# A nanobody against a Sphingobium EthD family reductase

## The starting design

The target was an EthD family reductase from Sphingobium sp., and the binder was a 115-residue nanobody (VHH).

Target sequence: MMLKIMSMLKRNDDMTLDEFRKWAQLRHPRIAAEIPGLVAYKVNVCLTDDPARPYDAVNELWFESDAARVHGFAAKAGRDAAADVAAHCRTRTHLLVAELEVIRGPR

Starting nanobody: EVQLVESGGGLVQTGDSLRLSCAASGSTFDVLLWAWFRQAPGKQRELVARVAGSGSTDYADFAKVRFTISRDTAKQTVYLQMSSLRPEDTAVYYCAVMDLSSTYWGQGTQVTVSS

Predicted starting complex, target first:
Amino acid sequence: MMLKIMSMLKRNDDMTLDEFRKWAQLRHPRIAAEIPGLVAYKVNVCLTDDPARPYDAVNELWFESDAARVHGFAAKAGRDAAADVAAHCRTRTHLLVAELEVIRGPR
Amino acid sequence: EVQLVESGGGLVQTGDSLRLSCAASGSTFDVLLWAWFRQAPGKQRELVARVAGSGSTDYADFAKVRFTISRDTAKQTVYLQMSSLRPEDTAVYYCAVMDLSSTYWGQGTQVTVSS
Repeated sequence: MMLKIMSMLKRNDDMTLDEFRKWAQLRHPRIAAEIPGLVAYKVNVCLTDDPARPYDAVNELWFESDAARVHGFAAKAGRDAAADVAAHCRTRTHLLVAELEVIRGPR
Repeated sequence: EVQLVESGGGLVQTGDSLRLSCAASGSTFDVLLWAWFRQAPGKQRELVARVAGSGSTDYADFAKVRFTISRDTAKQTVYLQMSSLRPEDTAVYYCAVMDLSSTYWGQGTQVTVSS
């Protein structure tokens, strides 16, 4: 059964939101997309900047299964991704979620 | 929950050695990485060294020759042995533990290398 997680990130204090967006959209995905078992990946960066807001991004990752998630993060590509997040974000929090589509989305 | 406490920082001279320690409290079975990061004034935080649960280590280029990361599993402690210290190594050094869901940070320990 496919597993969805939400990855909530808050950037380091020394980064602007624009610098974070460039990293999150252009640089980090090249590392994270290599995680074994990751089958879909969406990056959602906040449209506006508010330093008091707890997160700058809430990303969506889908894995083939929970076992695939555990294996993927433990592999070198997964460790590289976690370390890259740690270099750019003071907060990294994952939630495993059950998705309910209440209104069918356009995508 | 994991709490991390760094120690071992201080003021030293160029060429000196220094060992940083990071003690973890709480038990995590799912640790992906233990790592040391550093942040100098006006610079972005950067990886120094990391060790995986498997024992596999990796180092930033500037650290490969002069620094060694190690673990004492019985004490839940990770170390950073730094040798041949230079003024450019001056920074706050942070211990990090990364599990499947979160990154945990220590408070940081200051290392200052004078000429």

Numbering runs sequentially along each chain and follows no antibody scheme. All structures here were modeled, and every verdict on binding was a prediction drawn from them, with nothing measured.

The nanobody sat across a helical surface and a neighboring strand. Its CDR3 backbone hydrogen-bonded to target R92 and H94 on the strand. Nearby, binder L100 lay against target V70 and F73, and L32 of CDR1 against target F73 and A74. Binder L33 and A52 rested on target R79, while R50 of CDR2 formed a salt bridge with target D80, close to the positive target K76.

Binder M98 and the framework residues F37 and W105 covered a patch formed by target A82, A86 and A87. At the edge, binder Q39 hydrogen-bonded to target D14, and W105 to the backbone of target R90. Each design was made from, and compared with, the best one so far, called the template.

## CDR3 and its neighbors along the strand and helices

The first design combined F to A at position 29, S to A at 56, D to T at 99 and S to G at 102. The set was predicted to be strongly unfavorable for binding. Positions 29 and 56 had no lasting contact before or after, and 99 and 102 kept their backbone hydrogen bonds to target R92. Binder T103 gained a bond to R92, but L100 lost its own, and Q39 let go of target D14. Glycine may have loosened CDR3, or removing F29 may have unsettled CDR1, though no single mutation could be blamed.

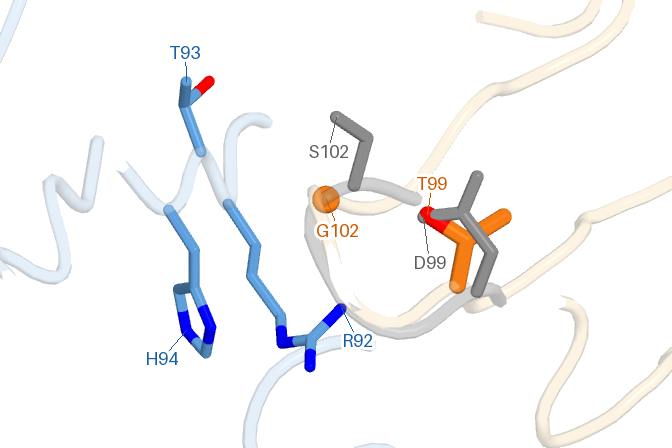
S to G at 102 and D to T at 99 near target R92, T93 and H94, with old side chains in gray, new ones in orange and target residues in blue. Only one of the repeated predictions is pictured each time, with dashes for its possible hydrogen bonds; some don't hold up in repeat predictions, and the text doesn't count them.

When the binder took on L to F at position 32, M to F at 98, L to Y at 100 and T to I at 103, its predicted engagement was severely impaired. No reliable placement emerged, so the new contacts were unknown. L32 and L100 had shared target F73, M98 had covered target A82 and A86, and T103 had only grazed the surface. Aromatic rings may have been too bulky where flexible side chains had fitted.

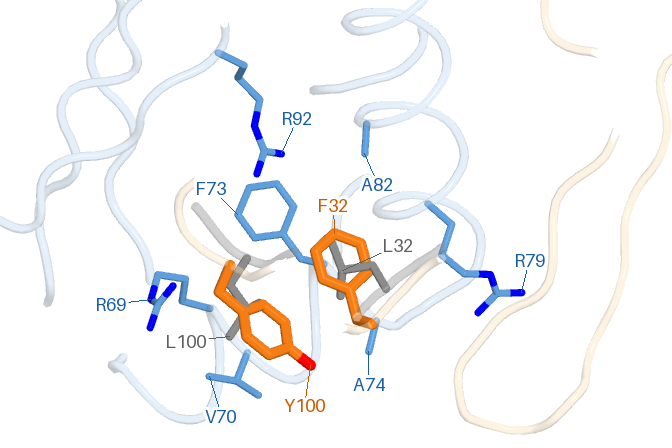
L to Y at 100 and L to F at 32, with target V70, F73, A74 and R92.

After L to V at position 33, G to A at 53, S to A at 56 and D to S at 99, predicted affinity stood far below the template's. The complex could not be modeled with confidence. Of the original residues, only L33 (against target R79) and D99 (bonded through its backbone to target R92) had made steady contact. Valine has less reach than leucine, and replacing a glycine can strain a turn, so either might have contributed.

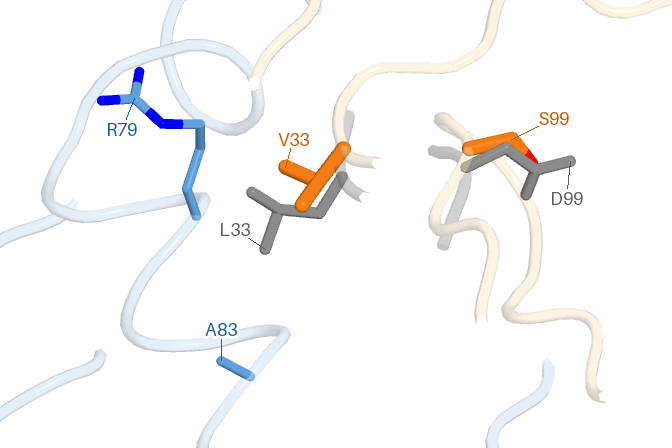
L to V at 33 and D to S at 99, with target R79 and A83.

For the design with L to I at position 32, L to Y at 33, M to F at 98 and S to Y at 101, computed affinity fell steeply. Its position on the target was uncertain. The mutations altered the residues lying on target F73, R79 and the alanine patch, as well as the one paired with target H94. That much added bulk may have kept CDR3 from reaching the strand.

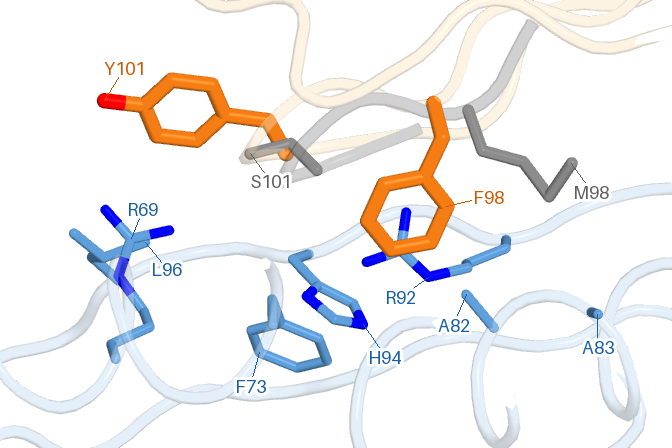
M to F at 98 and S to Y at 101, with target F73, A82, A83, R92 and H94.

The predicted outcome of S to A at position 101 alone was a loss of binding. Alanine kept the serine's backbone-to-backbone hydrogen bond with target H94, so the contacts did not explain the drop. A polar side chain may suit this position better, perhaps through its interactions with water or with the loop itself.

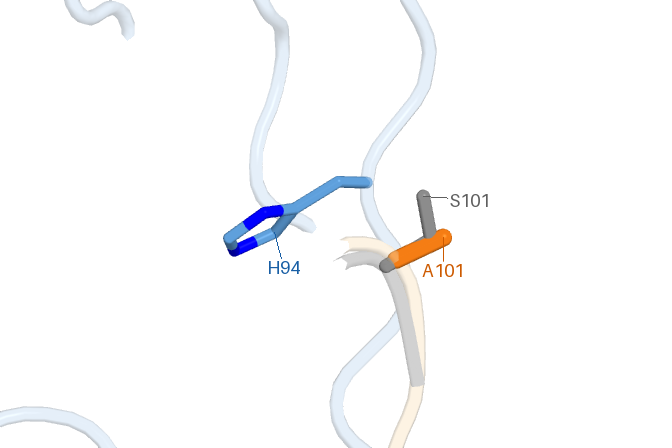
S to A at 101 beside target H94.

Together, L to K at position 32, D to W at 99, L to V at 100 and S to R at 101 were computed to be highly unfavorable. The model gave no dependable arrangement of the two proteins. The leucines had covered target F73, and positions 99 to 101 had bonded to the strand. The set removed a negative charge and added positive ones near target R92 while thinning the hydrophobic cover on F73, all plausible costs.

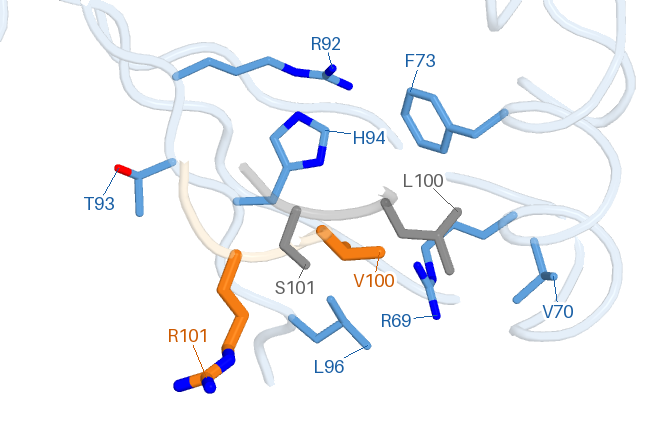
L to V at 100 and S to R at 101, with target V70, F73, R92 and H94.

With S to E at position 101, engagement was expected to be preserved. Glutamate kept the backbone bond to target H94 and also lay against that residue, without a clear benefit. Serine and glutamate both fared better than alanine, consistent with a preference for polarity here. The template kept its serine.

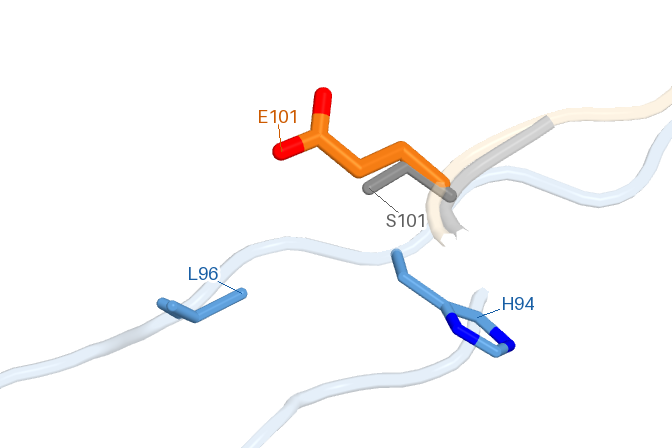
S to E at 101, with target H94 and L96.

Modeled affinity after L to F at position 33, A to S at 52, M to N at 98 and L to S at 100 lay far below that of the template. No trustworthy pose was found. L33 and A52 had rested on target R79, M98 on the alanine patch, and L100 on target V70 and F73. Shorter polar residues at 98 and 100 would cover those nonpolar surfaces poorly, a likely but untested cause.

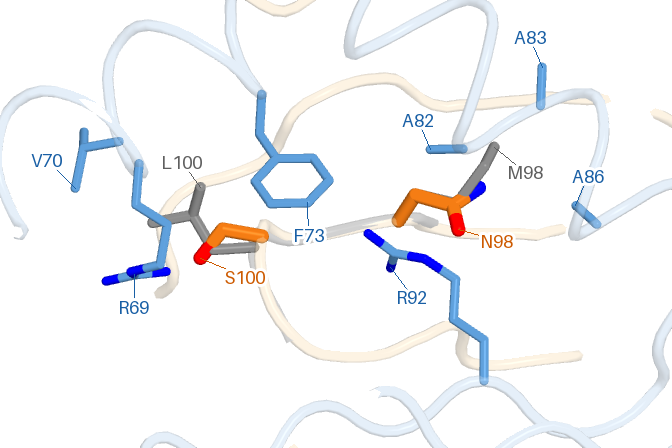
L to S at 100 and M to N at 98, with target V70, F73, A82 and A86.

For the combination of L to Y at position 33, D to E at 99, S to P at 101 and T to G at 103, predicted affinity dropped sharply. The binding mode was unresolved. L33 had touched target R79, while D99 and S101 had bonded to the strand through their backbones. Proline lacks an amide hydrogen and restricts the backbone, so it may have disrupted the pairing with target H94. The starting design was still the template.

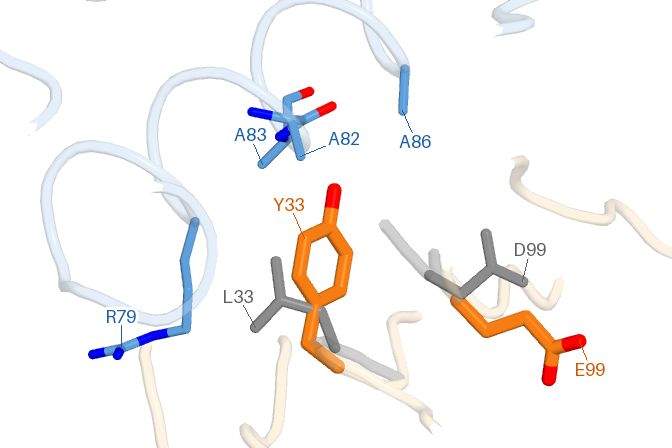
L to Y at 33 and D to E at 99, laid onto the template's pose, with target R79, A82, A83 and A86.

## CDR2 and CDR1 around the charged helix

The computed result of R to L at position 50 was a gain in binding. Arginine had formed a salt bridge with target D80, but it also sat near the like charge of target K76. Leucine gave up that bridge and only brushed target R79 and A83. Meanwhile, binder D58 gained a salt bridge with K76, and binder F37 reached A83. Removing a long, positive side chain probably relieved repulsion and let D58 approach the helix. This design became the template.

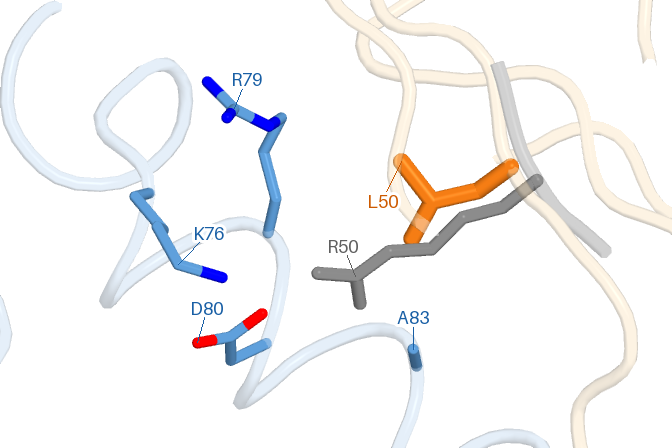
R to L at 50, with target K76, R79, D80 and A83.

L to M at position 32 was predicted to have essentially no effect. Methionine, similarly flexible and nonpolar, lay on target F73 as leucine had. Elsewhere, binder R45 gained a hydrogen bond to the backbone of target A86, and binder L47 met target A83. Binder A52 and M98 lost touch with target R79 and A86, respectively. These shifts apparently balanced out, and L32 stayed.

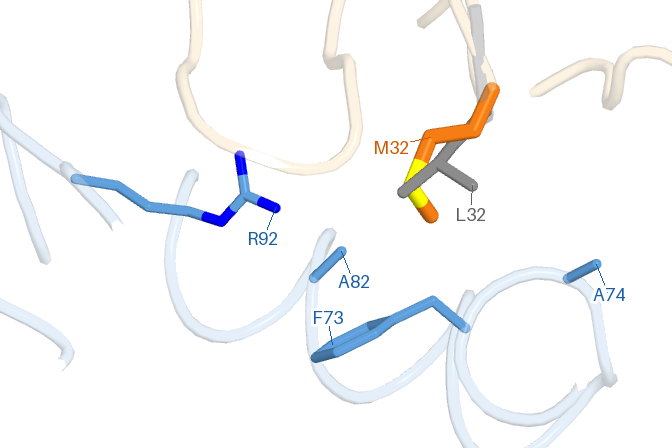
L to M at 32, with target F73 and A74.

Once the binder carried L to G at position 33, D to E at 58, S to N at 101 and T to G at 103, modeled engagement was badly impaired. It could not be placed reliably. In the template, L33 lay on target R79 and D58 formed salt bridges with target K76 and R79, while S101 and T103 ran along the strand. Glutamate kept the charge at 58 with a longer reach, and the glycines removed side chains and added flexibility. Their separate effects were unknown.

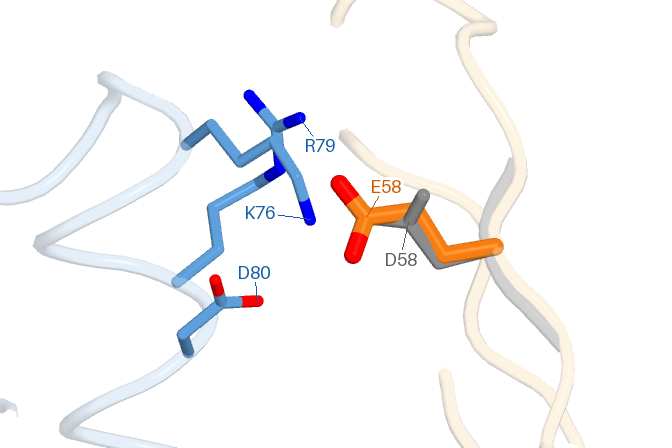
D to E at 58, laid onto the template's pose, with target K76, R79 and D80.

After L to F at position 33, A to S at 52, S to A at 102 and T to D at 103, predicted affinity stood above the template's. Leucine at 33 had touched only target R79, whereas phenylalanine also spread over target A82 and A83. T103 had merely grazed target R92, but D103 lay against it and formed a salt bridge. A102 kept the backbone bond to R92, and S52 had less contact with R79 than alanine had.

Elsewhere, binder R45 bonded to the backbone of target A86 and binder D58 settled against target K76, while binder F37 left target A83 and M98 left target A82. The wider ring and the new charge pair were plausible sources of the gain, though neither was isolated. The same mutations at 33 and 52 had earlier fared poorly alongside polar replacements at 98 and 100, so context mattered. All four were carried into the new template.

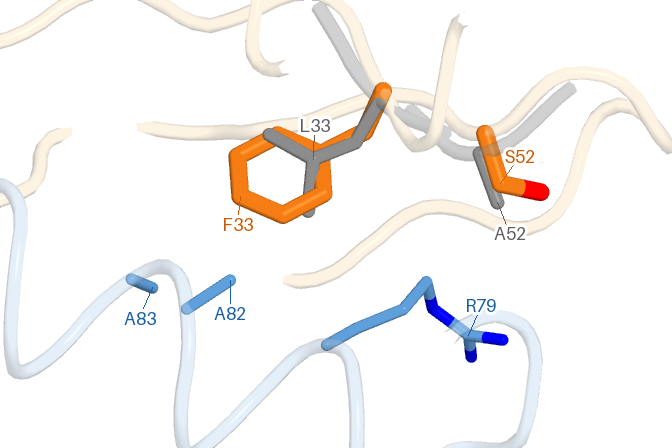
L to F at 33 and A to S at 52, with target R79, A82 and A83.

For the design with F to L at position 33, S to A at 52, A to G at 102 and D to T at 103, computed affinity fell. Leucine again reached only target R79, and threonine made a backbone hydrogen bond with target R92 in place of the salt bridge. G102 kept its backbone bond. Binder A52 and M98 regained target R79 and A82, but binder R45 lost its bond to target A86, and D58 lost its hold on target K76 and R79. This near reversal supported the previous mutations as a group without separating them.

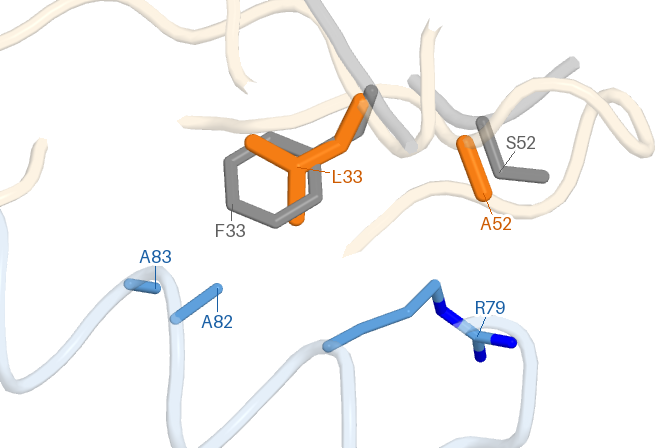
F to L at 33 and S to A at 52, with target R79, A82 and A83.

The predicted outcome of D to V at position 58 was a large loss of binding. Aspartate had lain against target K76 and formed a salt bridge with target R79, despite the nearby negative target D80. Valine made no lasting contact, and binder L100 also lost its backbone bond to target R92. The acid appeared to anchor CDR2 on the helix, with effects reaching as far as CDR3.

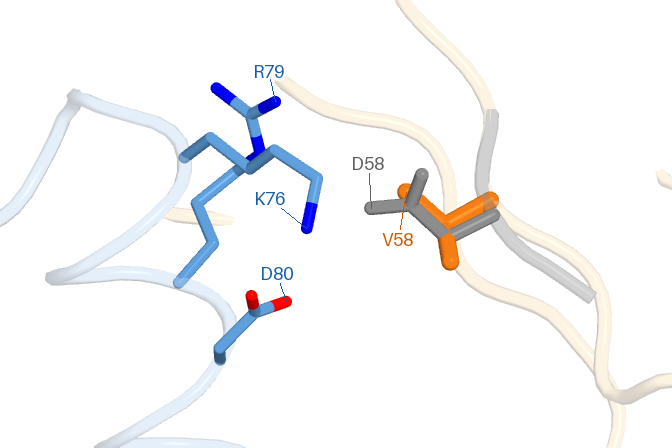
D to V at 58, with target K76, R79 and D80.

D to W at position 58 was modeled as strongly unfavorable. Here no credible pose was obtained. Tryptophan can stack against lysine or arginine, but it could not supply aspartate's salt bridge with target R79. Since a small and a large uncharged residue both fared badly, the missing charge was the simplest shared explanation.

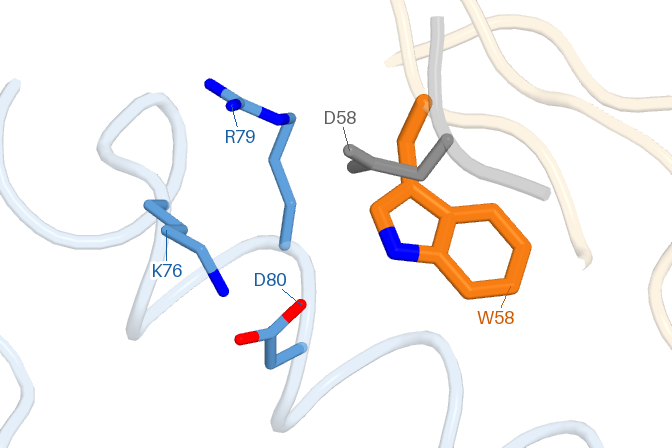
D to W at 58, with target K76, R79 and D80.

With L to F at position 50, engagement was expected to be impaired. Phenylalanine pressed on target R79 and A83, which leucine had only brushed, but binder D58 lost both its contact with target K76 and its salt bridge with R79. The ring seemed to gain contact at the expense of a more valuable interaction. Like the original arginine, it may have been too large to let D58 reach the helix.

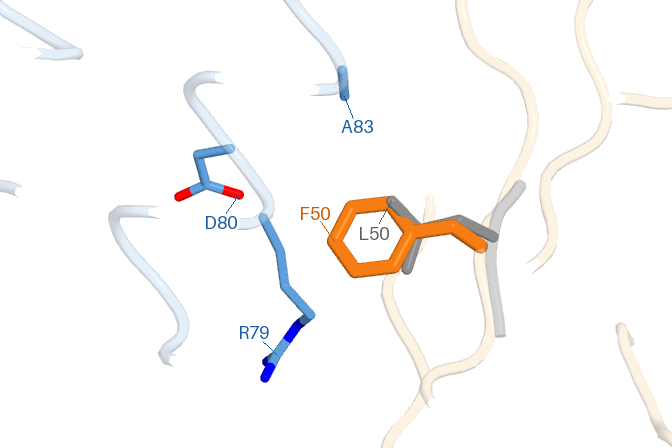
L to F at 50, with target R79, D80 and A83.

Predicted affinity after L to I at position 32, F to K at 33, S to G at 52 and L to Q at 100 stood far below the template's. The model did not settle on a convincing complex. L32 and L100 had covered target F73, F33 had spanned target R79, A82 and A83, and S52 had been marginal. Lysine would bring a positive charge beside R79, and glutamine a polar group onto a nonpolar surface. Either could have contributed.

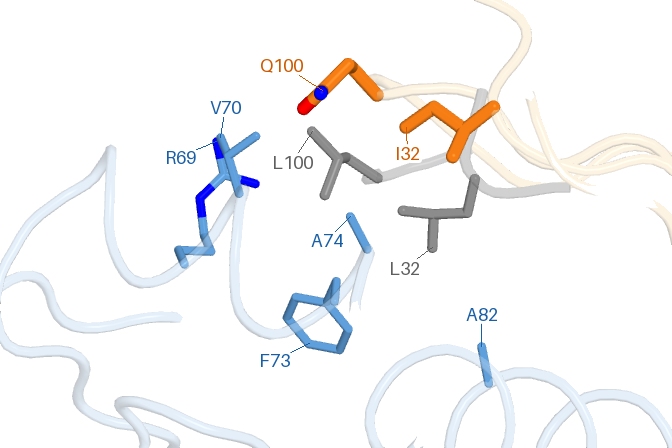
L to Q at 100 and L to I at 32, laid onto the template's pose, with target V70, F73 and A74.

## The resulting complex

The best design carried R to L at position 50, together with L to F at 33, A to S at 52, S to A at 102 and T to D at 103. It was predicted to bind better than the start, and its interface was modeled with confidence.

Final nanobody: EVQLVESGGGLVQTGDSLRLSCAASGSTFDVLFWAWFRQAPGKQRELVALVSGSGSTDYADFAKVRFTISRDTAKQTVYLQMSSLRPEDTAVYYCAVMDLSADYWGQGTQVTVSS

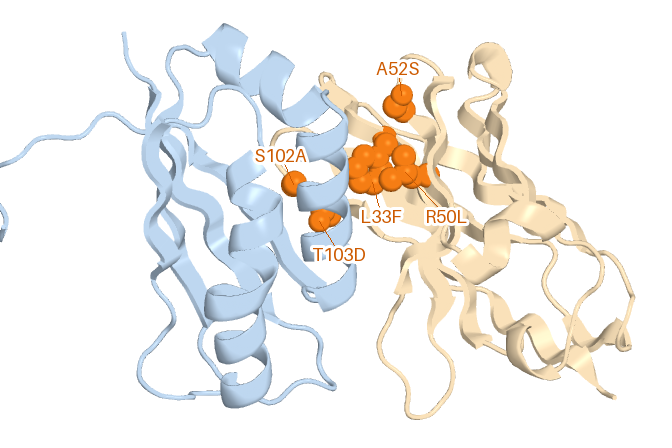
The whole final complex, with the target in pale blue, the binder in pale orange and the side chains that differ from the start as orange spheres.

## What this target wants from a binder

The predictions favored acidic side chains facing the target's arginines. The firmest case was aspartate at binder position 58, beside target K76 and R79. Aspartate at 103 paired with target R92, although it was only tested alongside other mutations. At binder position 50, leucine was favored over both arginine and phenylalanine, probably because it left room for D58 and added no positive charge.

The favored designs also covered the target's nonpolar surfaces. They had leucine or methionine at binder position 32 and leucine at 100 over target F73, with methionine at 98 on the alanine patch. In the best one, binder F33 spanned target R79, A82 and A83. Binder F37 and W105 completed the cover around target A86, and Q39 and R45 added hydrogen bonds at the rim. Binder positions 99 to 102 held target R92 and H94 through their backbones, with serine or glutamate preferred to alanine at 101.

The predictions argued most directly against removing the acid at binder position 58 or placing a large residue at 50. Every design that replaced binder M98 or L100, or put glycine or proline into CDR3, was also predicted to bind less well, but each carried other mutations, so those cautions are less certain.